Shaping a minibinder against an Actinomycetes helix-turn-helix protein

The target was a helix-turn-helix domain-containing protein from Actinomycetes, possibly just one domain of it: MSHARWKTLRERKLAEGYTEPDDVTETRREIRLSMALAKAVYDRRTELGLTQADLAERAGLTQAKISRIEGSDTVPTLPLLAKLADALDATLNIALDADDTRVNFTSHHTDAA

The starting design was an 81-residue minibinder: MLKFEELSEAAQIFALDLVQMVSDFVQDPEKEFKNKKQRDEFAERVAFGQTKRHAKNSGLSKEESESFYAHLAAKAKKRLN

Folding the sequences together gives this model.
């Protein structure tokens, strides 16, 4: 027997006629992208055995900037993303969809069969 | 410090929606984590970062922002467990 799932406050309010602010859809997309980037950077950095300070030094960024990226506190610009890919010795892959965002770093030197 | 119920309706709705978005992200089977601890730490880190980002962007006062973080952190831990 499945448990009943509670509707979120948002879902209840929308059903009751609440109208969301105009920029909410774009905000949700930015949230998904920044979380996907945060995980991808964290995973690759730790795979390489780097601290945040080590990655910052490689990328020409501050440690605080790396921390904000890994906490999804910001969406980096394309030039900054290029610096990250170089510093992580990887290709950055980004796939954007309406309700899904996938981000990963593919190593230049791994995946030997 | 403001109580969660003293926040605007829009802020309350967004906060709980954000918690749900974080929960959905980390519970996606395609998002691999080493273990439950790493998953929970990631969820807390991104929930905190997003609340900071969007509290500031939503025009919340400093006091409202601090209350927003406190309430969101508590609700995020409850929903993720």
């Amino acid at each position: 027997m499945s448990h009943a799932r509670w509707k979120t406050l948002r879902e209840r309010k929308l059903a009751e006629g609440y109208t969301e602010p105009d920029d909410v859809t774009e905000t949700r997309r930015e949230i998904r992208l920044s979380m996907a980037l945060a995980k991808a950077v964290y995973d690759r950095r730790t795979e390489l055995g780097l601290t945040q300070a080590d990655l910052a030094e490689r990328a020409g960024l501050t440690q605080a900037k790396i921390s904000r990226i890994e906490g999804s506190d910001t969406v980096p610009t394309l030039p900054l993303l290029a610096k990250l890919a170089d510093a992580l010795d990887a290709t950055l892959n980004i796939a954007l969809d309406a309700d899904d965002t996938r981000v990963n770093f593919t190593s230049h030197h791994t995946d030997a069969a | 410090m403001l109580k969660f119920e003293e926040l605007s309706e829009a802020a309350q709705i967004f906060a709980l929606d954000l918690v749900q978005m974080v929960s959905d992200f980390v519970q996606d089977p395609e998002k691999e984590f080493k273990n439950k601890k790493q998953r929970d730490e990631f969820a807390e880190r991104v929930a905190f970062g997003q609340t900071k980002r969007h509290a500031k962007n939503s025009g919340l006062s400093k006091e409202e922002s601090e209350s927003f973080y406190a309430h969101l952190a508590a609700k995020a831990k409850k929903r993720l467990n």

The binder's first helix lay against the target's Leu9, Lys13, Arg28, Ile31 and Met35. A connecting loop met the target's Lys39, and the second helix reached the target's Glu30 and the stretch from Glu70 to Asp73. Every structure and outcome here was predicted from a modelled interface, and none was measured.

The first variant paired F14L with P29H and was predicted to be neutral. In helix 1, Leu14 gave up the phenylalanine's contacts with the target's Thr27 and Ile31, while His29 newly reached the target's Lys39 and hydrogen-bonded to its Arg102. Gain and loss may have cancelled. The starting design remained the current lead.

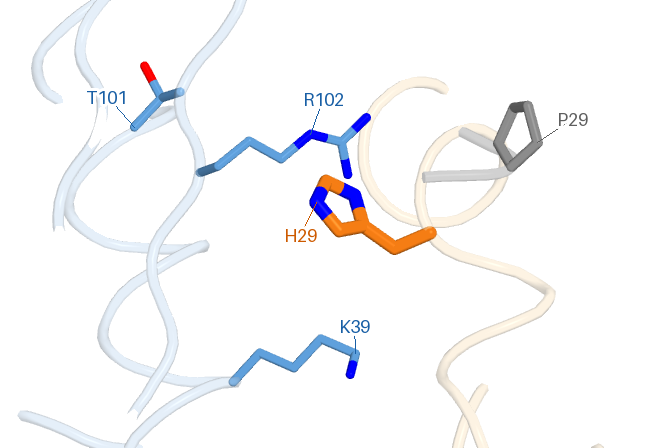
P29H near target Lys39 and Arg102, with the old binder overlaid on the new pose, the old side chain gray, the new orange and target residues blue. Here and below, any dashes link polar atoms that lie close in one sampled model; the text follows the consensus of the predictions, so the two can differ.

V22F with G49H was expected to reduce affinity greatly. Both enlarged residues that had only grazed the target: Phe22 in helix 1 now met its Met35, and His49 in helix 2 its Gly71 and Asp73. Binder Asp17 lost a salt bridge to target Arg10. The added bulk may have disturbed the fit.

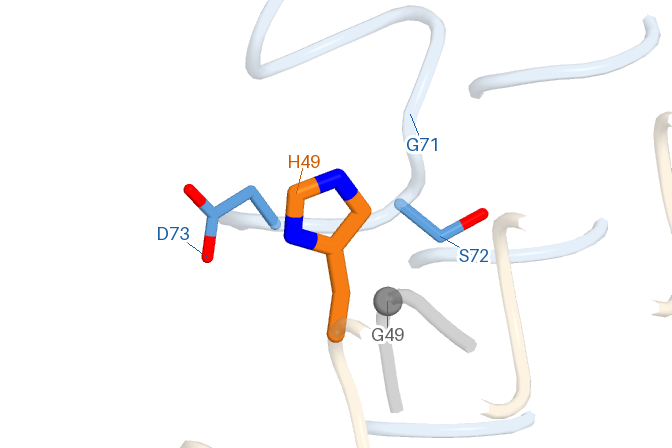
G49H beside target Gly71, Ser72 and Asp73.

With S23T and Q50H, the modelled interaction stayed about the same, and neither was kept. Position 23 made no lasting contact either way. His50 in helix 2 lost the glutamine's hydrogen bond to target Ser34 but preserved those to Ser72, suggesting that another polar side chain could serve here.

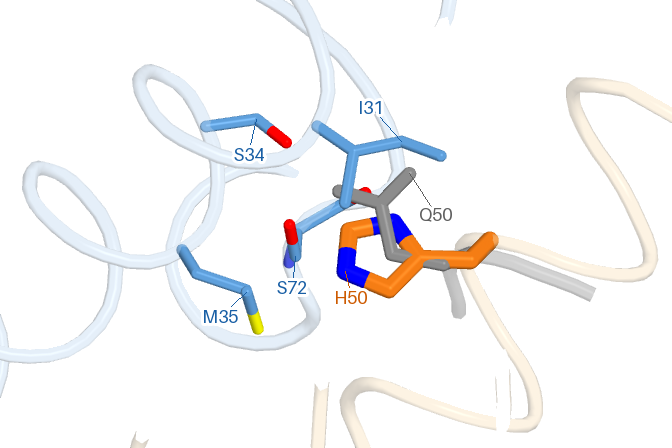
Q50H among target Ile31, Ser34, Met35 and Ser72.

The loop mutations K31Q and F33R were predicted to be strongly deleterious. Gln31 still touched the target's Lys39, but Arg33 did not, and binder Glu32 lost its backbone hydrogen bond to that lysine. Placing a positive charge near Lys39 may have unsettled the loop.

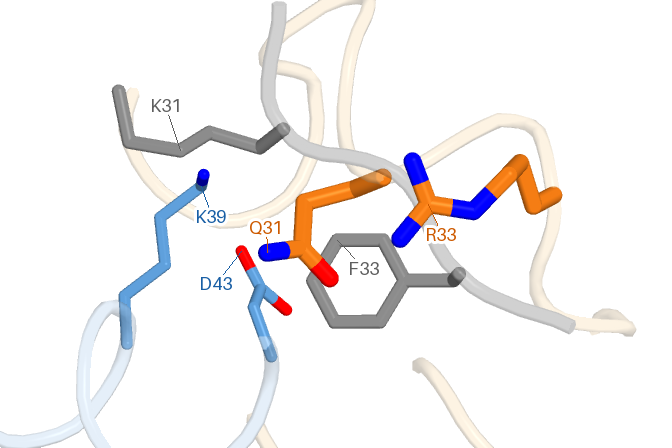
K31Q and F33R near target Lys39 and Asp43, with the old binder overlaid on the new pose.

L16H with P29H was expected to enhance affinity. His16 in helix 1 rested against target Leu9, as leucine had. His29 reached target Lys39, which the proline had not, and binder Glu32 gained a salt bridge to it. Both gains had also appeared in the neutral first variant, so neither mutation could take sole credit. This became the current lead, carrying both histidines forward.

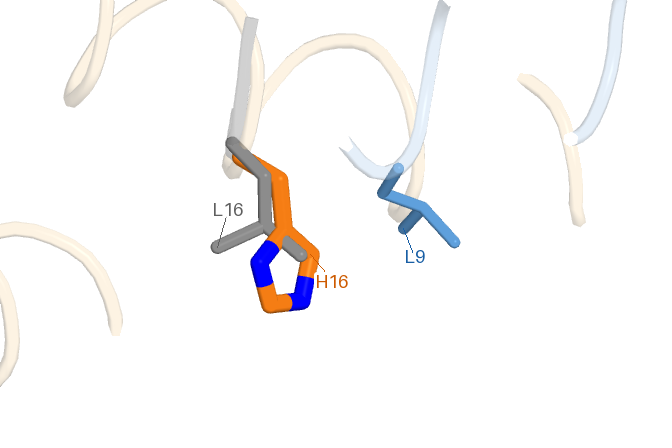
L16H beside target Leu9.

V46L and G49K made the binder far less likely to bind, by the model. In helix 2, Leu46 kept contact with target Met35 but lost Ser72, while Lys49 leaned on target Gly71. The salt bridge from binder Lys52 to target Asp73 disappeared, perhaps because the longer side chains crowded this region.

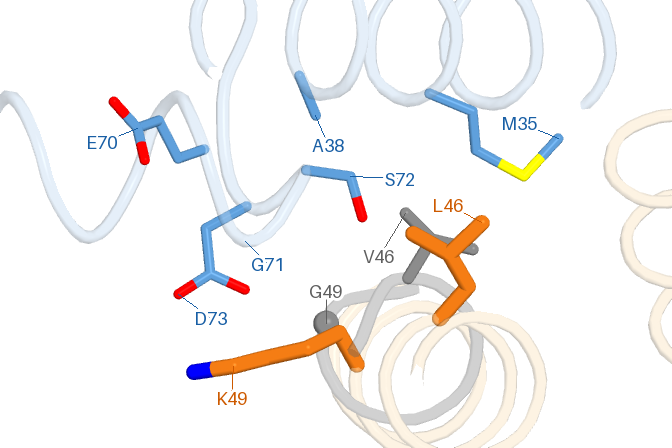
V46L and G49K near target Met35, Gly71, Ser72 and Asp73.

D17E with V22H was predicted to diminish binding sharply. The longer Glu17 kept the salt bridge to target Arg28 but lost the one to Arg10. His22, like valine, only skimmed target Met35. Since both larger residues tried at position 22 came with large setbacks, space there may have been limited.

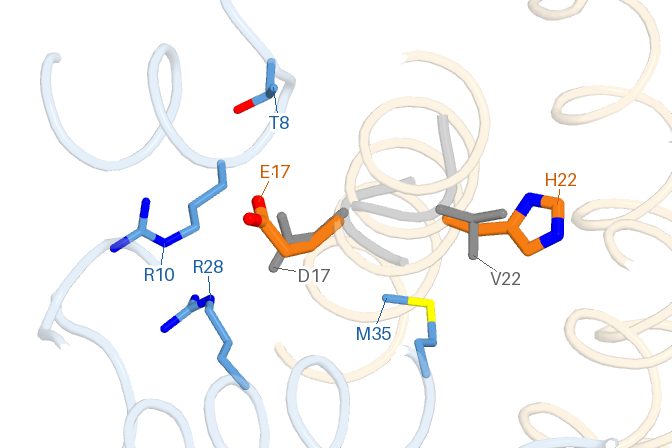
D17E and V22H with target Arg10, Arg28 and Met35.

The combination of H16E and G49I weakened the modelled interaction. Glu16 still touched target Leu9. Ile49 pressed against the target's Gly71 and Asp73, and binder Val46 lost its hold on target Ser72. A branched hydrocarbon may have suited this polar patch poorly, although the new charge at position 16 could also have mattered.

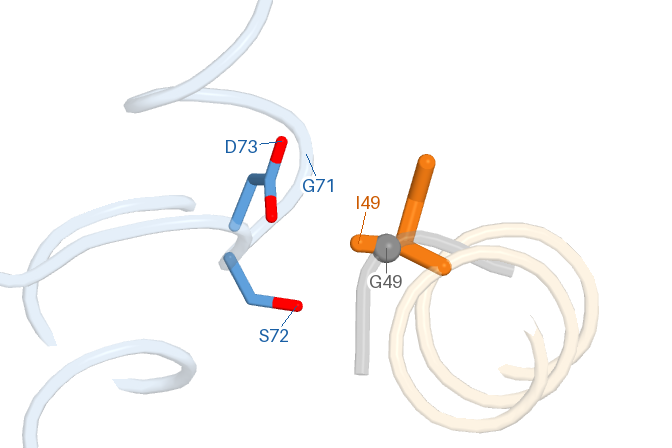
G49I beside target Gly71, Ser72 and Asp73.

E32D with V46I left the expected affinity about unchanged, so the current lead stood. The shorter Asp32 lost its bonds to target Lys39 and sat near the like-charged target Asp43. Ile46 stayed on target Met35 and exchanged Ser72 for Gly71. A new hydrogen bond from binder Gln38 to target Tyr42 may have helped offset the losses.

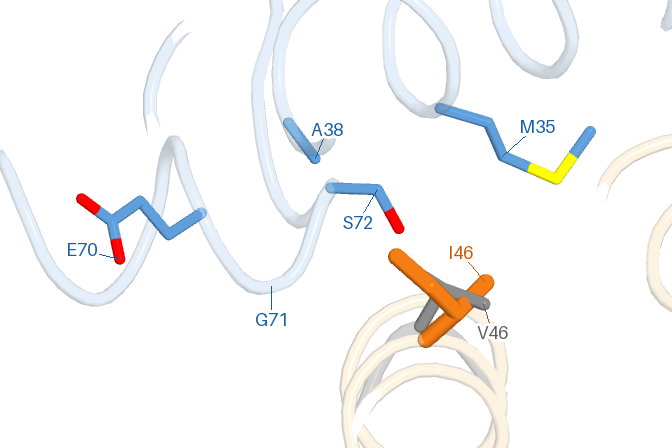
V46I near target Met35, Gly71 and Ser72.

Q50F and R53K were together predicted to be deleterious. Phe50 lay against the target's Ile31, Met35 and Ser72, but its ring could not reproduce the glutamine's hydrogen bonds. Further along helix 2, Lys53 lost the arginine's salt bridge to target Glu30 and hydrogen bond to Ser34. Keeping the positive charge was apparently not enough to keep those links.

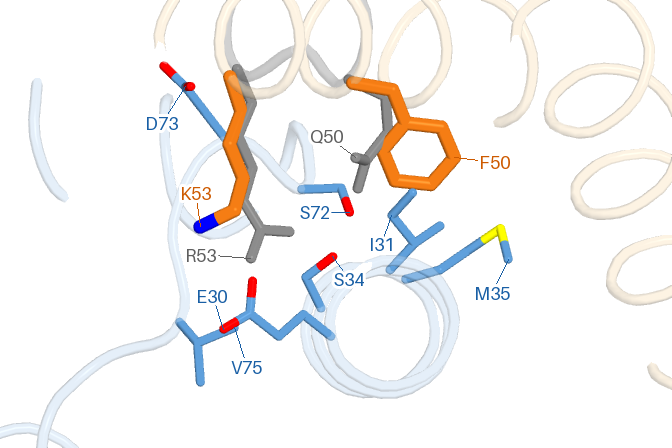
Q50F and R53K among target Glu30, Ile31, Ser34 and Ser72.

When R45Q accompanied Q50F, the modelled interaction got much weaker. Phe50 again forfeited the hydrogen bonds to the target's serines. In helix 2, the binder's Arg45 had hydrogen-bonded to the backbone of target Glu70, which the shorter Gln45 scarcely reached. Losing both polar anchors probably loosened this helix's grip.

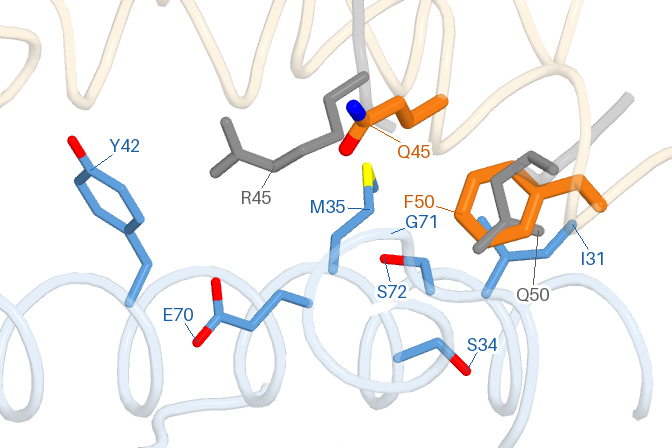
Q50F and R45Q near target Ser34, Glu70, Gly71 and Ser72.

The charge reversals E9R and R53E were expected to reduce affinity severely. Binder Glu9 had paired with target Lys13, and binder Arg53 with target Glu30. Both salt bridges vanished, and binder Ile13 lost its packing too. The original charges had apparently complemented these two parts of the target.

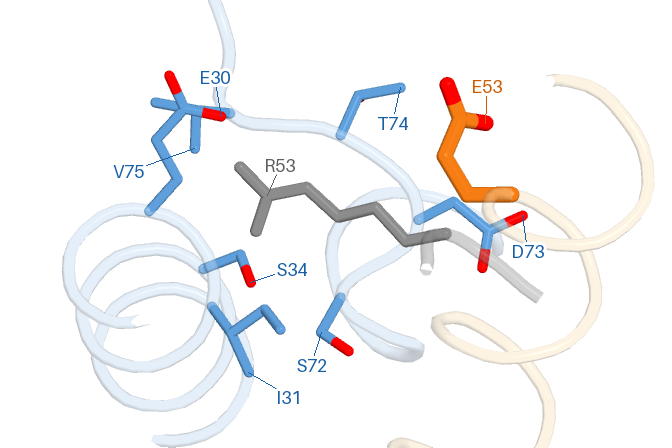
R53E near target Glu30, Ser34 and Asp73.

A variant carrying I13T and F33L was less likely to bind, by the model. Leu33 still met target Lys39, but the small, polar Thr13 lost the isoleucine's contacts with the target's Arg10, Lys13 and Tyr18. The pose shifted and binder Glu9 lost its salt bridge, suggesting that Ile13 had helped seat this end of helix 1.

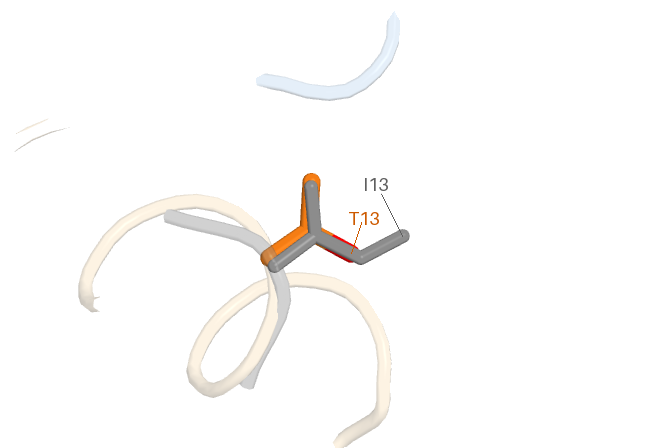
I13T, with the old binder overlaid on the new pose and no target residue close enough to draw.

A10P with Q20K was predicted to diminish binding. Pro10 lost the alanine's contact with target Pro21, and Lys20 only brushed target Glu11, where glutamine had rested on Thr8. Proline lacks a backbone amide hydrogen and may also have strained helix 1.

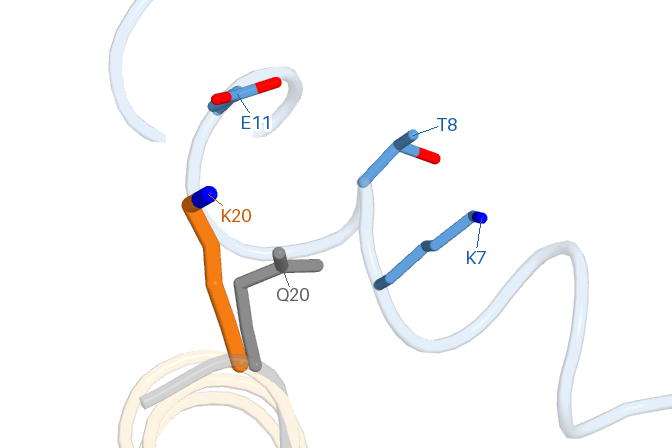
Q20K near target Lys7, Thr8 and Glu11.

With E9V and F42Q, the modelled interaction became far weaker. Val9 still touched the target's Lys13 and Tyr18 but could form no salt bridge. In helix 2, Gln42 met target Tyr42 instead of covering Ala38 and Lys39 as the phenylalanine had. Both the lost charge pair and the lost aromatic surface could have contributed.

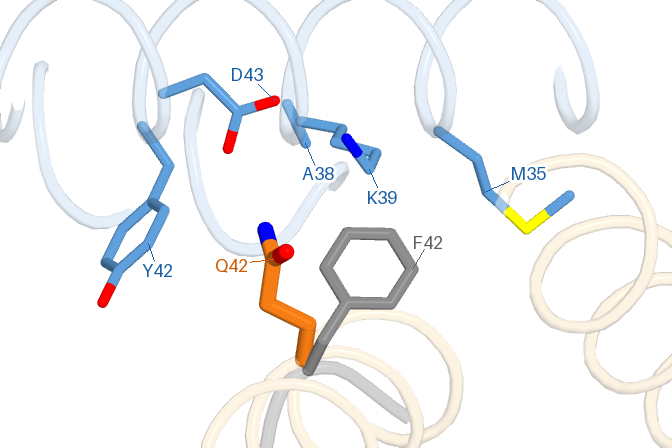
F42Q near target Ala38, Lys39 and Tyr42.

F33I with G49N was predicted to boost binding greatly, and both mutations were kept. Ile33 gave up the contact with target Lys39, while Asn49 hydrogen-bonded to target Asp73, which glycine had hardly touched. The pose shifted: binder Phe14 left target Ile31 for Val24 and Arg28, and binder Met21 moved from target Arg28 to Met35. A compact amide may have suited Asp73 better than histidine, lysine or isoleucine had, but its effect could not be separated from the loop mutation.

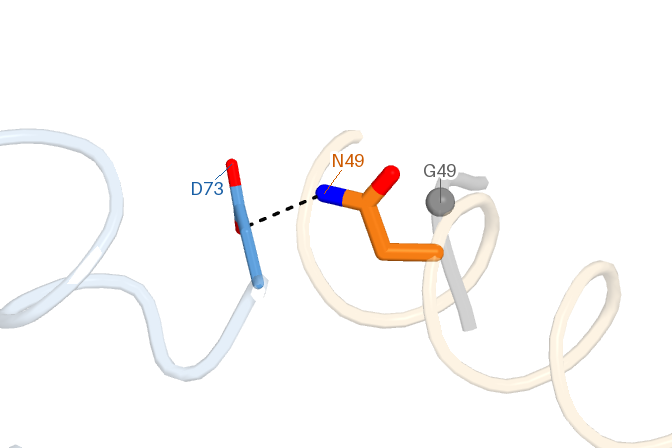
G49N beside target Asp73, with the old binder overlaid on the new pose.

That variant was the best overall, with far stronger predicted binding than the start, and it carried L16H, P29H, F33I and G49N: MLKFEELSEAAQIFAHDLVQMVSDFVQDHEKEIKNKKQRDEFAERVAFNQTKRHAKNSGLSKEESESFYAHLAAKAKKRLN

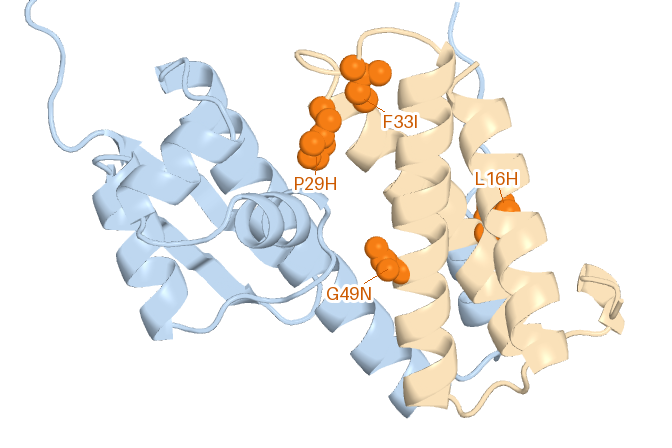
The whole final complex, with the target pale blue, the binder pale orange and side chains that differ from the start as orange spheres.

The predictions favored a first helix that combined hydrophobic packing with acidic partners for the target's basic residues. Binder Ile13, Phe14, Leu18, Met21 and Phe25 covered a surface including the target's Leu9, Tyr18, Ile31 and Met35, while binder Glu9 and Asp17 paired with target Lys13 and Arg28. In the final pose, binder His29 and the following loop gripped the target's Tyr42.

On the second helix, the predictions favored an aromatic residue at position 42 and hydrogen-bonding side chains beyond it: binder Arg45 and Asn49 for target Asp73, glutamine or histidine at 50 for target Ser72, and arginine at 53 for target Ser34. They disfavored variants with reversed charges at 9 and 53, proline at 10, threonine at 13, arginine at 33, phenylalanine at 50, or bulky residues at 22 and 49. Because the mutations came in pairs, each of these individual preferences remained an inference.